The target is an XRE family transcriptional regulator from Haemophilus parahaemolyticus.

Target sequence: MDNLKPNAKEFYNPSPEYISGLIAIIQNKTGFSLAKIDYMLGLSRGTLRNYMRDPQTDERYRPHPYTVQFTLEELIKNLQAEKSE

Starting nanobody, numbered sequentially along the chain: EVQLVESGGGLVQPGGSLRLSCAASGRTDSIYNMGWFRQAPGKGRELVASIITDDGNTYYPDSVEGRFTISRDNAKRMVYLQMNSLRAEDTAVYYCAAFAETRSGRLELYWGQGTQVTVSS

A model of the two together, with the target as the first chain:
Amino acid sequence: MDNLKPNAKEFYNPSPEYISGLIAIIQNKTGFSLAKIDYMLGLSRGTLRNYMRDPQTDERYRPHPYTVQFTLEELIKNLQAEKSE
Amino acid sequence: EVQLVESGGGLVQPGGSLRLSCAASGRTDSIYNMGWFRQAPGKGRELVASIITDDGNTYYPDSVEGRFTISRDNAKRMVYLQMNSLRAEDTAVYYCAAFAETRSGRLELYWGQGTQVTVSS
Repeated sequence: MDNLKPNAKEFYNPSPEYISGLIAIIQNKTGFSLAKIDYMLGLSRGTLRNYMRDPQTDERYRPHPYTVQFTLEELIKNLQAEKSE
Repeated sequence: EVQLVESGGGLVQPGGSLRLSCAASGRTDSIYNMGWFRQAPGKGRELVASIITDDGNTYYPDSVEGRFTISRDNAKRMVYLQMNSLRAEDTAVYYCAAFAETRSGRLELYWGQGTQVTVSS
């Protein structure tokens, strides 16, 4: 876990299960609410929740953009680096 | 890289309990967190529990909070899902999943093959 790097664009994974996993890592490490993570990323309240909804059954679903994936992965990298210090 | 094998699925009556197990092998020191997803007929996969391998902090969505418990054993190579007060809506294939660091330093999501849980009278 020493060289964690955010995924480049060719490894963009728009699936709700992928971003759900990234958010769970952040919440487990920080204790932050979903609303706080929305705020930290400059997103409207509820945006991250919409990325995690079931795309087959919930019309509010939106796939997350690559930039959100990159930002969450960068945050995880930074959280890991703080622990390693 | 990481291999995941689930066990413990089966047929159970409503109100019953079931404990799923997930064994991790391979580059297990690269695992960042582990969790359980489920896929019911006609639906996508949804996260039902996760646990950070380093400190054991857990997360549950509202749909299962209070009924399901994720845990790990002392060896940190096994993860369990204790499911109580089961309902027909919990019928699904349950997948163990792990986020792990690849050799190139990327996060990657790894999946087991799944275990069927059927809640029926």

All structures and binding changes here are computational predictions, not measurements.

Is the nanobody with Tyr32Asp and Phe99Tyr predicted to be a stronger binder than the starting sequence? Tyr32, in CDR1, lies against the target's Met1, Ile25 and Gln80 and hydrogen-bonds to Gln80. Phe99, in CDR3, rests on the target's Tyr18, Gly21, Leu22 and Ile25.

Prediction: No, weaker. No reliable binding arrangement emerges. Both mutations bring polar groups to largely nonpolar contacts, so either could be responsible. The starting sequence remains the parent sequence.

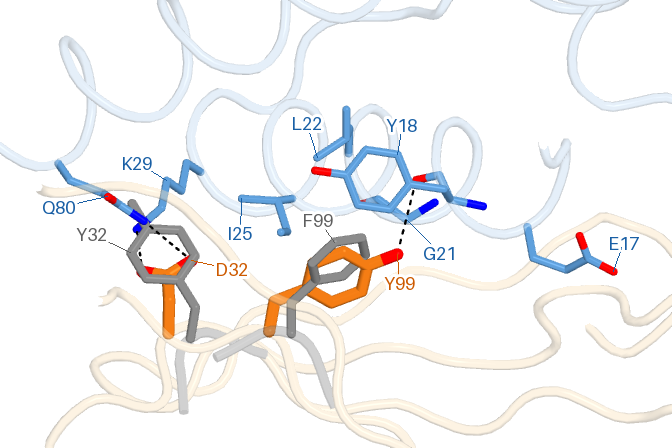
Tyr32Asp and Phe99Tyr near the target's Tyr18, Ile25 and Gln80, with old side chains in gray, new ones in orange and target residues in blue. Here and below, any dashes link polar atoms that lie close in one sampled model; the text counts only contacts that most of the models share.

Is the target expected to be bound less tightly after Glu101Met and Arg106Met in CDR3? Glu101 leans on the target's Leu4, while Arg106 contacts its Asn7 and Phe11 and hydrogen-bonds to Asn7.

Prediction: Yes, less tightly, and the complex cannot be modelled with confidence. Methionine cannot reproduce arginine's hydrogen bond, which may matter, but the two mutations are not separated.

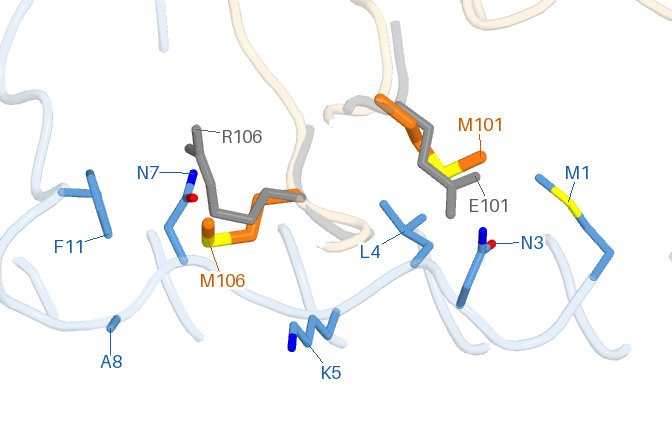
Glu101Met and Arg106Met with the target's Leu4, Asn7 and Phe11.

Assume Tyr32Thr and Ile52Val are introduced. Is binding predicted to drop? Tyr32 reaches the target's Met1, Ile25 and Gln80, and Ile52, in CDR2, sits against its Ile25, Asn28 and Lys29.

Prediction: Yes, it drops. Thr32 only grazes Ile25 and Gln80, Val52 keeps just Asn28, and the salt bridge from the binder's Asp54 to the target's Lys83 disappears. The smaller side chains probably leave this helical surface poorly covered.

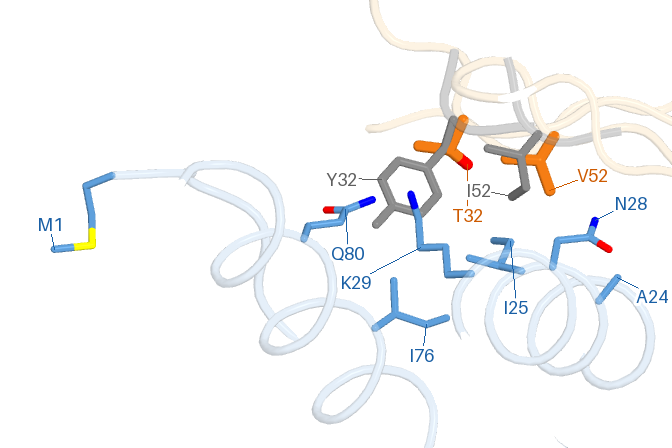
Tyr32Thr and Ile52Val with the target's Ile25, Asn28, Lys29 and Gln80.

Would Tyr32Thr alone strengthen the binder's modelled grip? It replaces the ring that touches the target's Met1, Ile25 and Gln80 and the hydroxyl that bonds to Gln80.

Prediction: No, it weakens the grip. Thr32 again makes only glancing contact with Ile25 and Gln80. This mutation is costly by itself, probably because threonine is too short to fill the space.

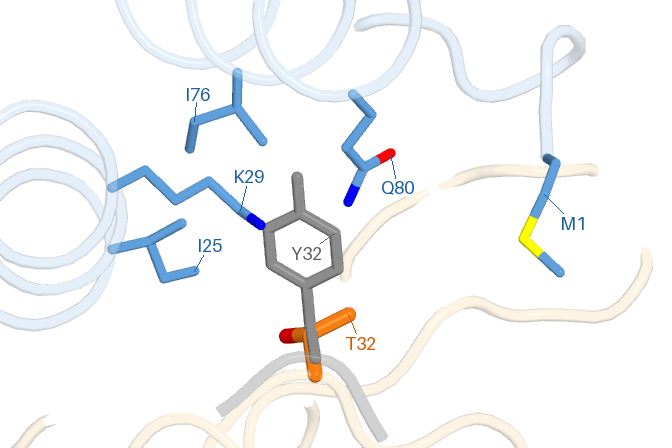
Tyr32Thr with the target's Met1, Ile25 and Gln80.

Does the Phe99Tyr variant lose predicted affinity? The mutation adds a hydroxyl to the ring that covers the target's Tyr18, Gly21, Leu22 and Ile25.

Prediction: Yes, affinity is lost, and no dependable complex is found. The hydroxyl may crowd this nonpolar patch or be buried without a partner. This mutation could be enough to explain the earlier result with Tyr32Asp.

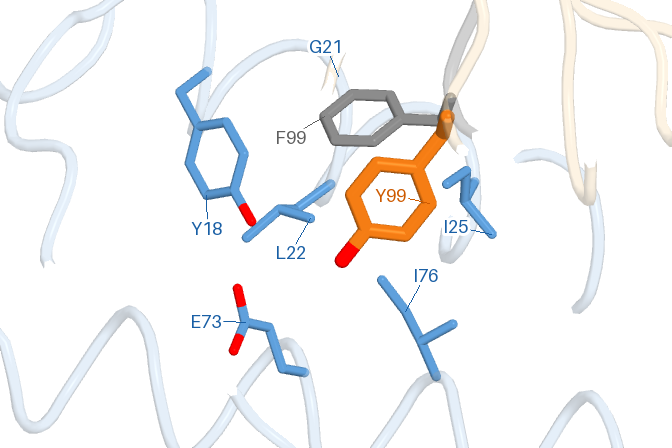
Phe99Tyr with the target's Tyr18, Gly21, Leu22 and Ile25.

Is the design with Tyr32Leu and Asp54Gln a stronger predicted binder than the parent sequence? Tyr32 contacts the target's Met1, Ile25 and Gln80, and the binder's Asp54, in CDR2, forms a salt bridge with the target's Lys83.

Prediction: Yes, stronger, and it becomes the parent sequence. Leu32 rests against Gln80, while Gln54 has no lasting target contact. The contacts do not explain the gain, though they suggest that neither the tyrosine's hydrogen bond nor the salt bridge is essential.

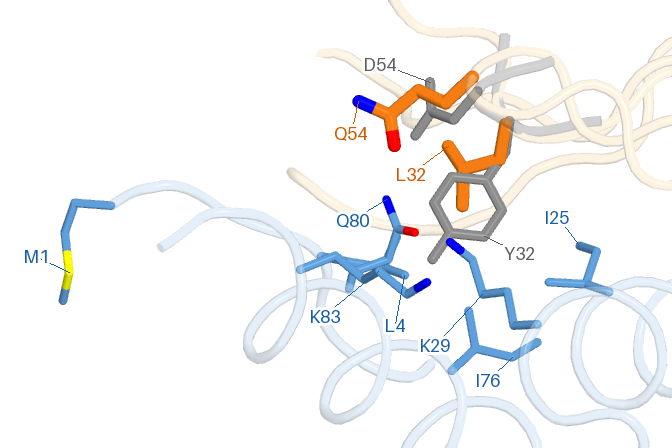
Tyr32Leu and Asp54Gln with the target's Ile25, Gln80 and Lys83.

Is the target expected to be bound less tightly after Leu32Asp and Thr58Ile? Leu32 rests against the target's Gln80, and Thr58, in CDR2, just brushes its Asn28.

Prediction: Yes, far less tightly. Asp32 hydrogen-bonds to Gln80, and Ile58 makes no persistent contact. The new bond may not repay the cost of replacing a nonpolar side chain with a charged one, although Ile58 could also contribute.

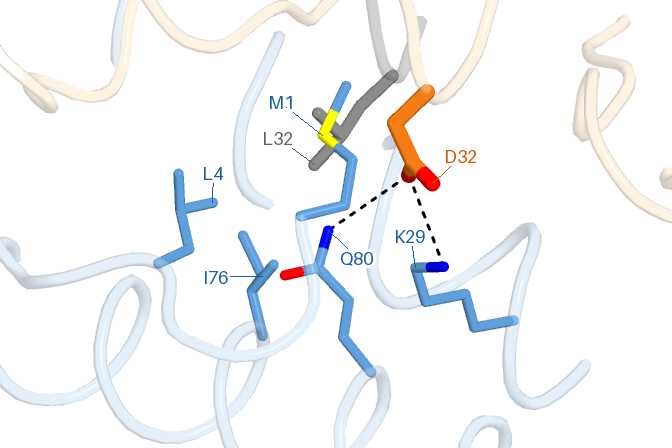
Leu32Asp with the target's Met1, Ile76 and Gln80.

Assume Leu32Tyr and Asn57Asp are introduced. Is binding predicted to drop? Leu32 touches the target's Gln80, while Asn57, in CDR2, lies against the target's Asn28 and hydrogen-bonds to its backbone.

Prediction: Yes, sharply. Tyr32 recovers its contact with Ile25 and its hydrogen bond to Gln80, but Asp57 scarcely reaches Asn28. Aspartate cannot donate a hydrogen bond to a backbone carbonyl as asparagine can, which may explain part of the loss. Giving up Leu32 may also count.

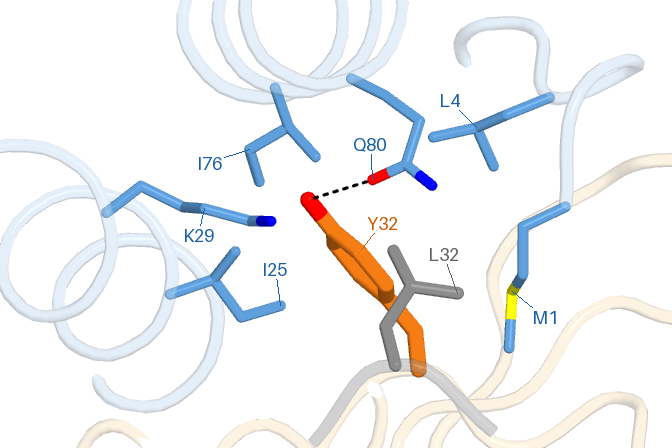
Leu32Tyr with the target's Ile25 and Gln80.

Would Phe99Leu and Ser104Asp in CDR3 strengthen the modelled grip? Phe99 covers the target's Tyr18, Gly21, Leu22 and Ile25, while Ser104 has no regular contact with the target.

Prediction: Yes, binding strengthens, and both mutations enter the parent sequence. Leu99 keeps Tyr18, Gly21 and Leu22 but gives up Ile25, and Asp104 makes no lasting contact. The binder's Asp55 gains a hydrogen bond to the target's Asn28, and the Leu107 backbone gains one to the target's Tyr18. The binder's Asn57 trades its packing and backbone bond for a different hydrogen bond to Asn28. The smaller leucine may let the binder settle differently, but neither mutation can be credited alone.

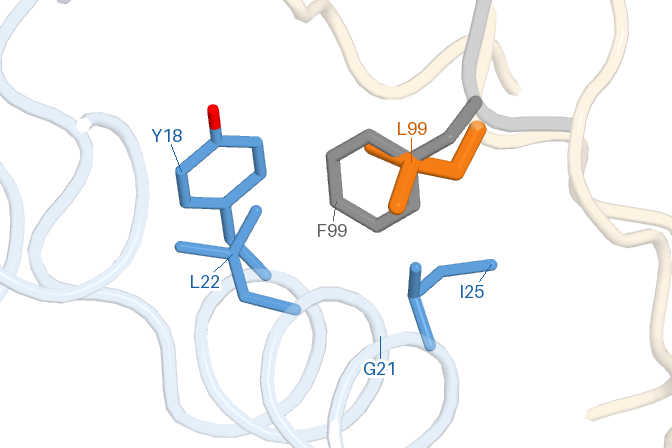
Phe99Leu with the target's Tyr18, Gly21, Leu22 and Ile25.

Does the design with Arg106Lys and Leu107Ile lose predicted affinity? Arg106 lies along the target's Asn7 and Phe11, hydrogen-bonding to Asn7. Leu107 nestles against the target's Leu4 and Ile76, and its backbone bonds to Asn7 and Tyr18.

Prediction: Yes, a great deal is lost, with no trustworthy bound structure. Lysine keeps the charge but lacks arginine's flat, hydrogen-bonding tip, and isoleucine branches closer to the backbone than leucine. Either change might upset a closely fitted stretch of CDR3.

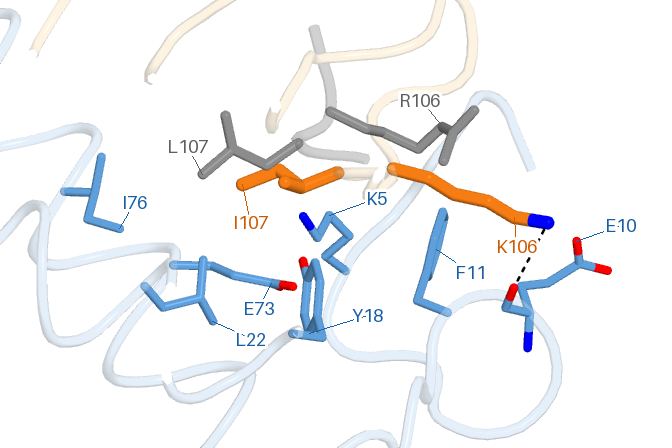
Arg106Lys and Leu107Ile with the target's Phe11, Tyr18 and Ile76.

Is the Asn57Asp variant a stronger predicted binder than the parent sequence? Asn57 now hydrogen-bonds to the target's Asn28.

Prediction: No, far weaker. Asp57 still bonds to Asn28, but the binder's Arg106 loses its hydrogen bond to the target's Asn7. A second negative charge near the binder's Asp55 may be unfavorable and shift the fit. The result also makes Asp57 a likely contributor to the earlier loss with Leu32Tyr.

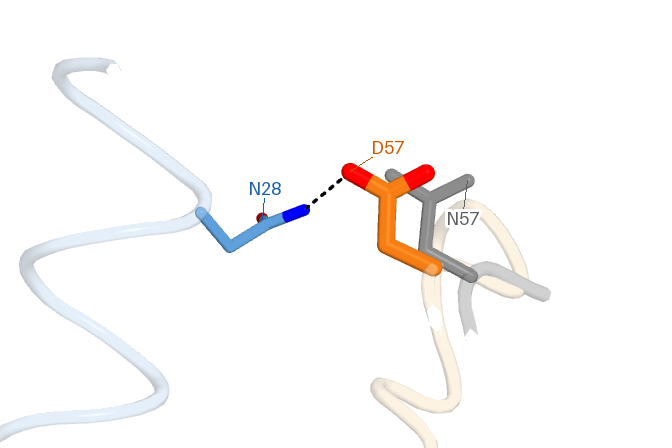
Asn57Asp with the target's Asn28.

Is the target expected to be bound less tightly after Glu108Arg? Glu108, in CDR3, makes only faint contact with the target's Tyr18.

Prediction: Yes, much less tightly, and the binder finds no convincing placement. So faint a contact does not explain the loss. Reversing the charge close to Arg106 might disturb the shape of the loop.

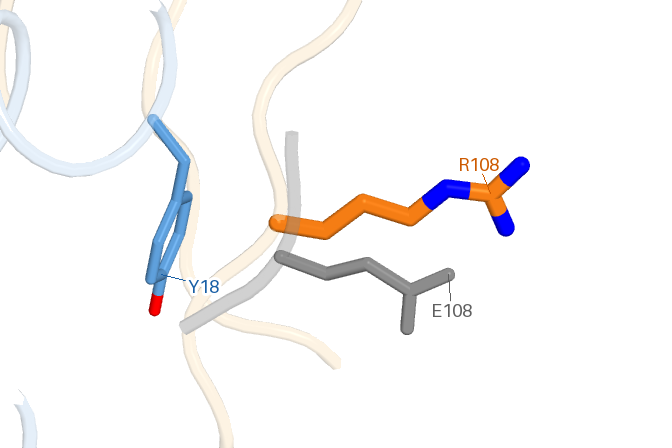
Glu108Arg with the target's Tyr18.

Assume Met34Asn is introduced. Is binding predicted to drop? Met34, in CDR1, has no sustained contact with the target.

Prediction: No, it rises, and Asn34 joins the parent sequence. The new residue makes no sustained contact either, so the interface does not explain the gain. This position usually points into a nanobody's core, so it may act indirectly on the loops.

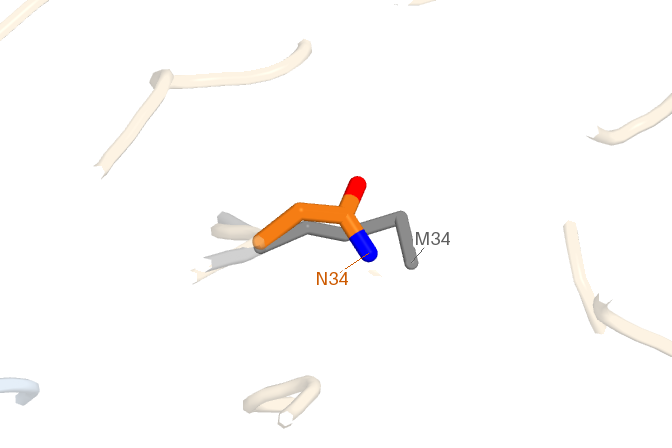
Met34Asn, with no target residue close enough to be drawn.

Would Gln54Asp strengthen the modelled grip? In the current parent sequence, Gln54 hydrogen-bonds to the target's Lys29.

Prediction: No, binding stays roughly where it is, and Gln54 is kept. The binder's Asp54 forms a salt bridge with Lys29. If this site is exposed to water, as seems plausible, a charge pair may be worth little more than a neutral hydrogen bond.

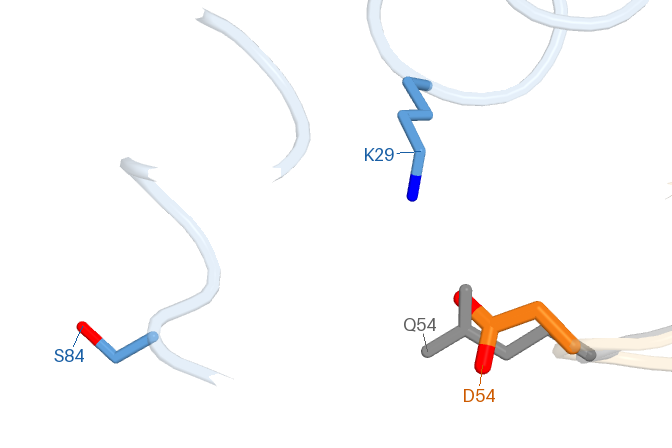
Gln54Asp with the target's Lys29 and Ser84.

Does the design combining Gln54Asp and Glu108Arg lose predicted affinity? Gln54 bonds to the target's Lys29, and Glu108 lightly touches its Tyr18.

Prediction: Yes, the loss is large, and no reliable complex forms. Since Gln54Asp alone changes little, Glu108Arg is the likely cause.

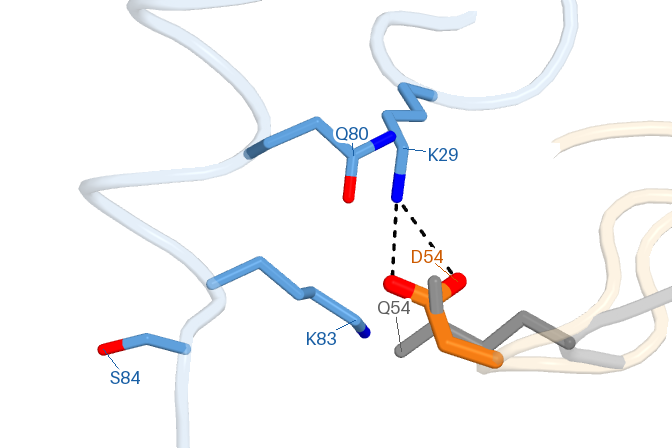
Gln54Asp with the target's Lys29, Gln80 and Lys83.

Is Glu108Arg alone predicted to give a stronger binder than the parent sequence, which now carries Asn34? The glutamate being replaced only skims the target's Tyr18.

Prediction: No, far weaker, again without a credible bound arrangement. Arginine is unfavorable with either methionine or asparagine at 34, for reasons the direct contacts do not reveal.

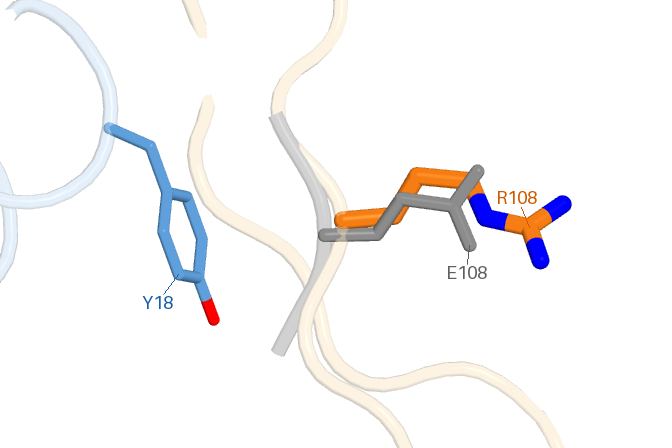
Glu108Arg beside the target's Tyr18.

The best design overall carries Tyr32Leu, Met34Asn, Asp54Gln, Phe99Leu and Ser104Asp. It is predicted to bind far better than the starting nanobody, with a confidently modelled interface.

Final sequence: EVQLVESGGGLVQPGGSLRLSCAASGRTDSILNNGWFRQAPGKGRELVASIITQDGNTYYPDSVEGRFTISRDNAKRMVYLQMNSLRAEDTAVYYCAALAETRDGRLELYWGQGTQVTVSS

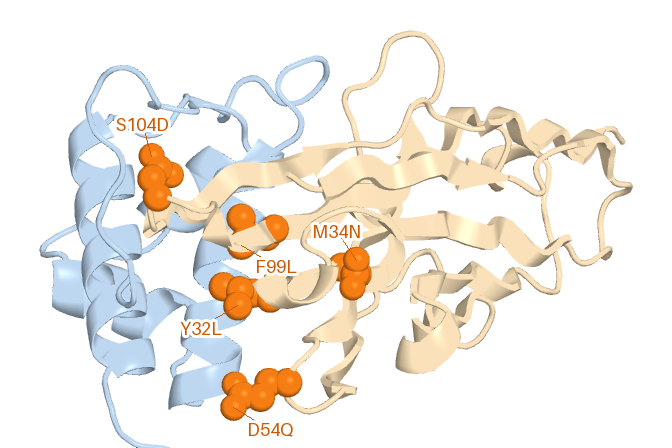
The whole final complex, with the target in pale blue, the binder in pale orange and side chains that differ from the start as orange spheres.

Against this target, the predictions favor a closely fitted CDR3. Position 99 suits a nonpolar side chain over the target's Tyr18, Gly21 and Leu22: leucine appears in the best design, while tyrosine is unfavorable. Arg106 meets the target's Asn7 and Phe11, and Leu107 its Leu4 and Ile76, and even a conservative change to this pair is predicted to be costly. Backbone hydrogen bonds from the binder's Gly105 and Leu107 help hold the loop. The binder's Leu109 and the framework residues Phe37, Arg45 and Trp111 gather around the target's Glu17, though none of these is varied here.

In CDR2, the predictions favor polar partners for the target's Asn28, with Asp55 and a neutral Asn57 beside the nonpolar Ile52. Position 54 accepts glutamine or aspartate opposite the target's Lys29. In CDR1, they favor asparagine at 34 and designs with leucine at 32, although neither is a main contact in the final complex. The mutations to avoid are threonine at 32, tyrosine at 99, aspartate at 57 and arginine at 108. Aspartate at 32 is also suspect, though it is seen only alongside other mutations.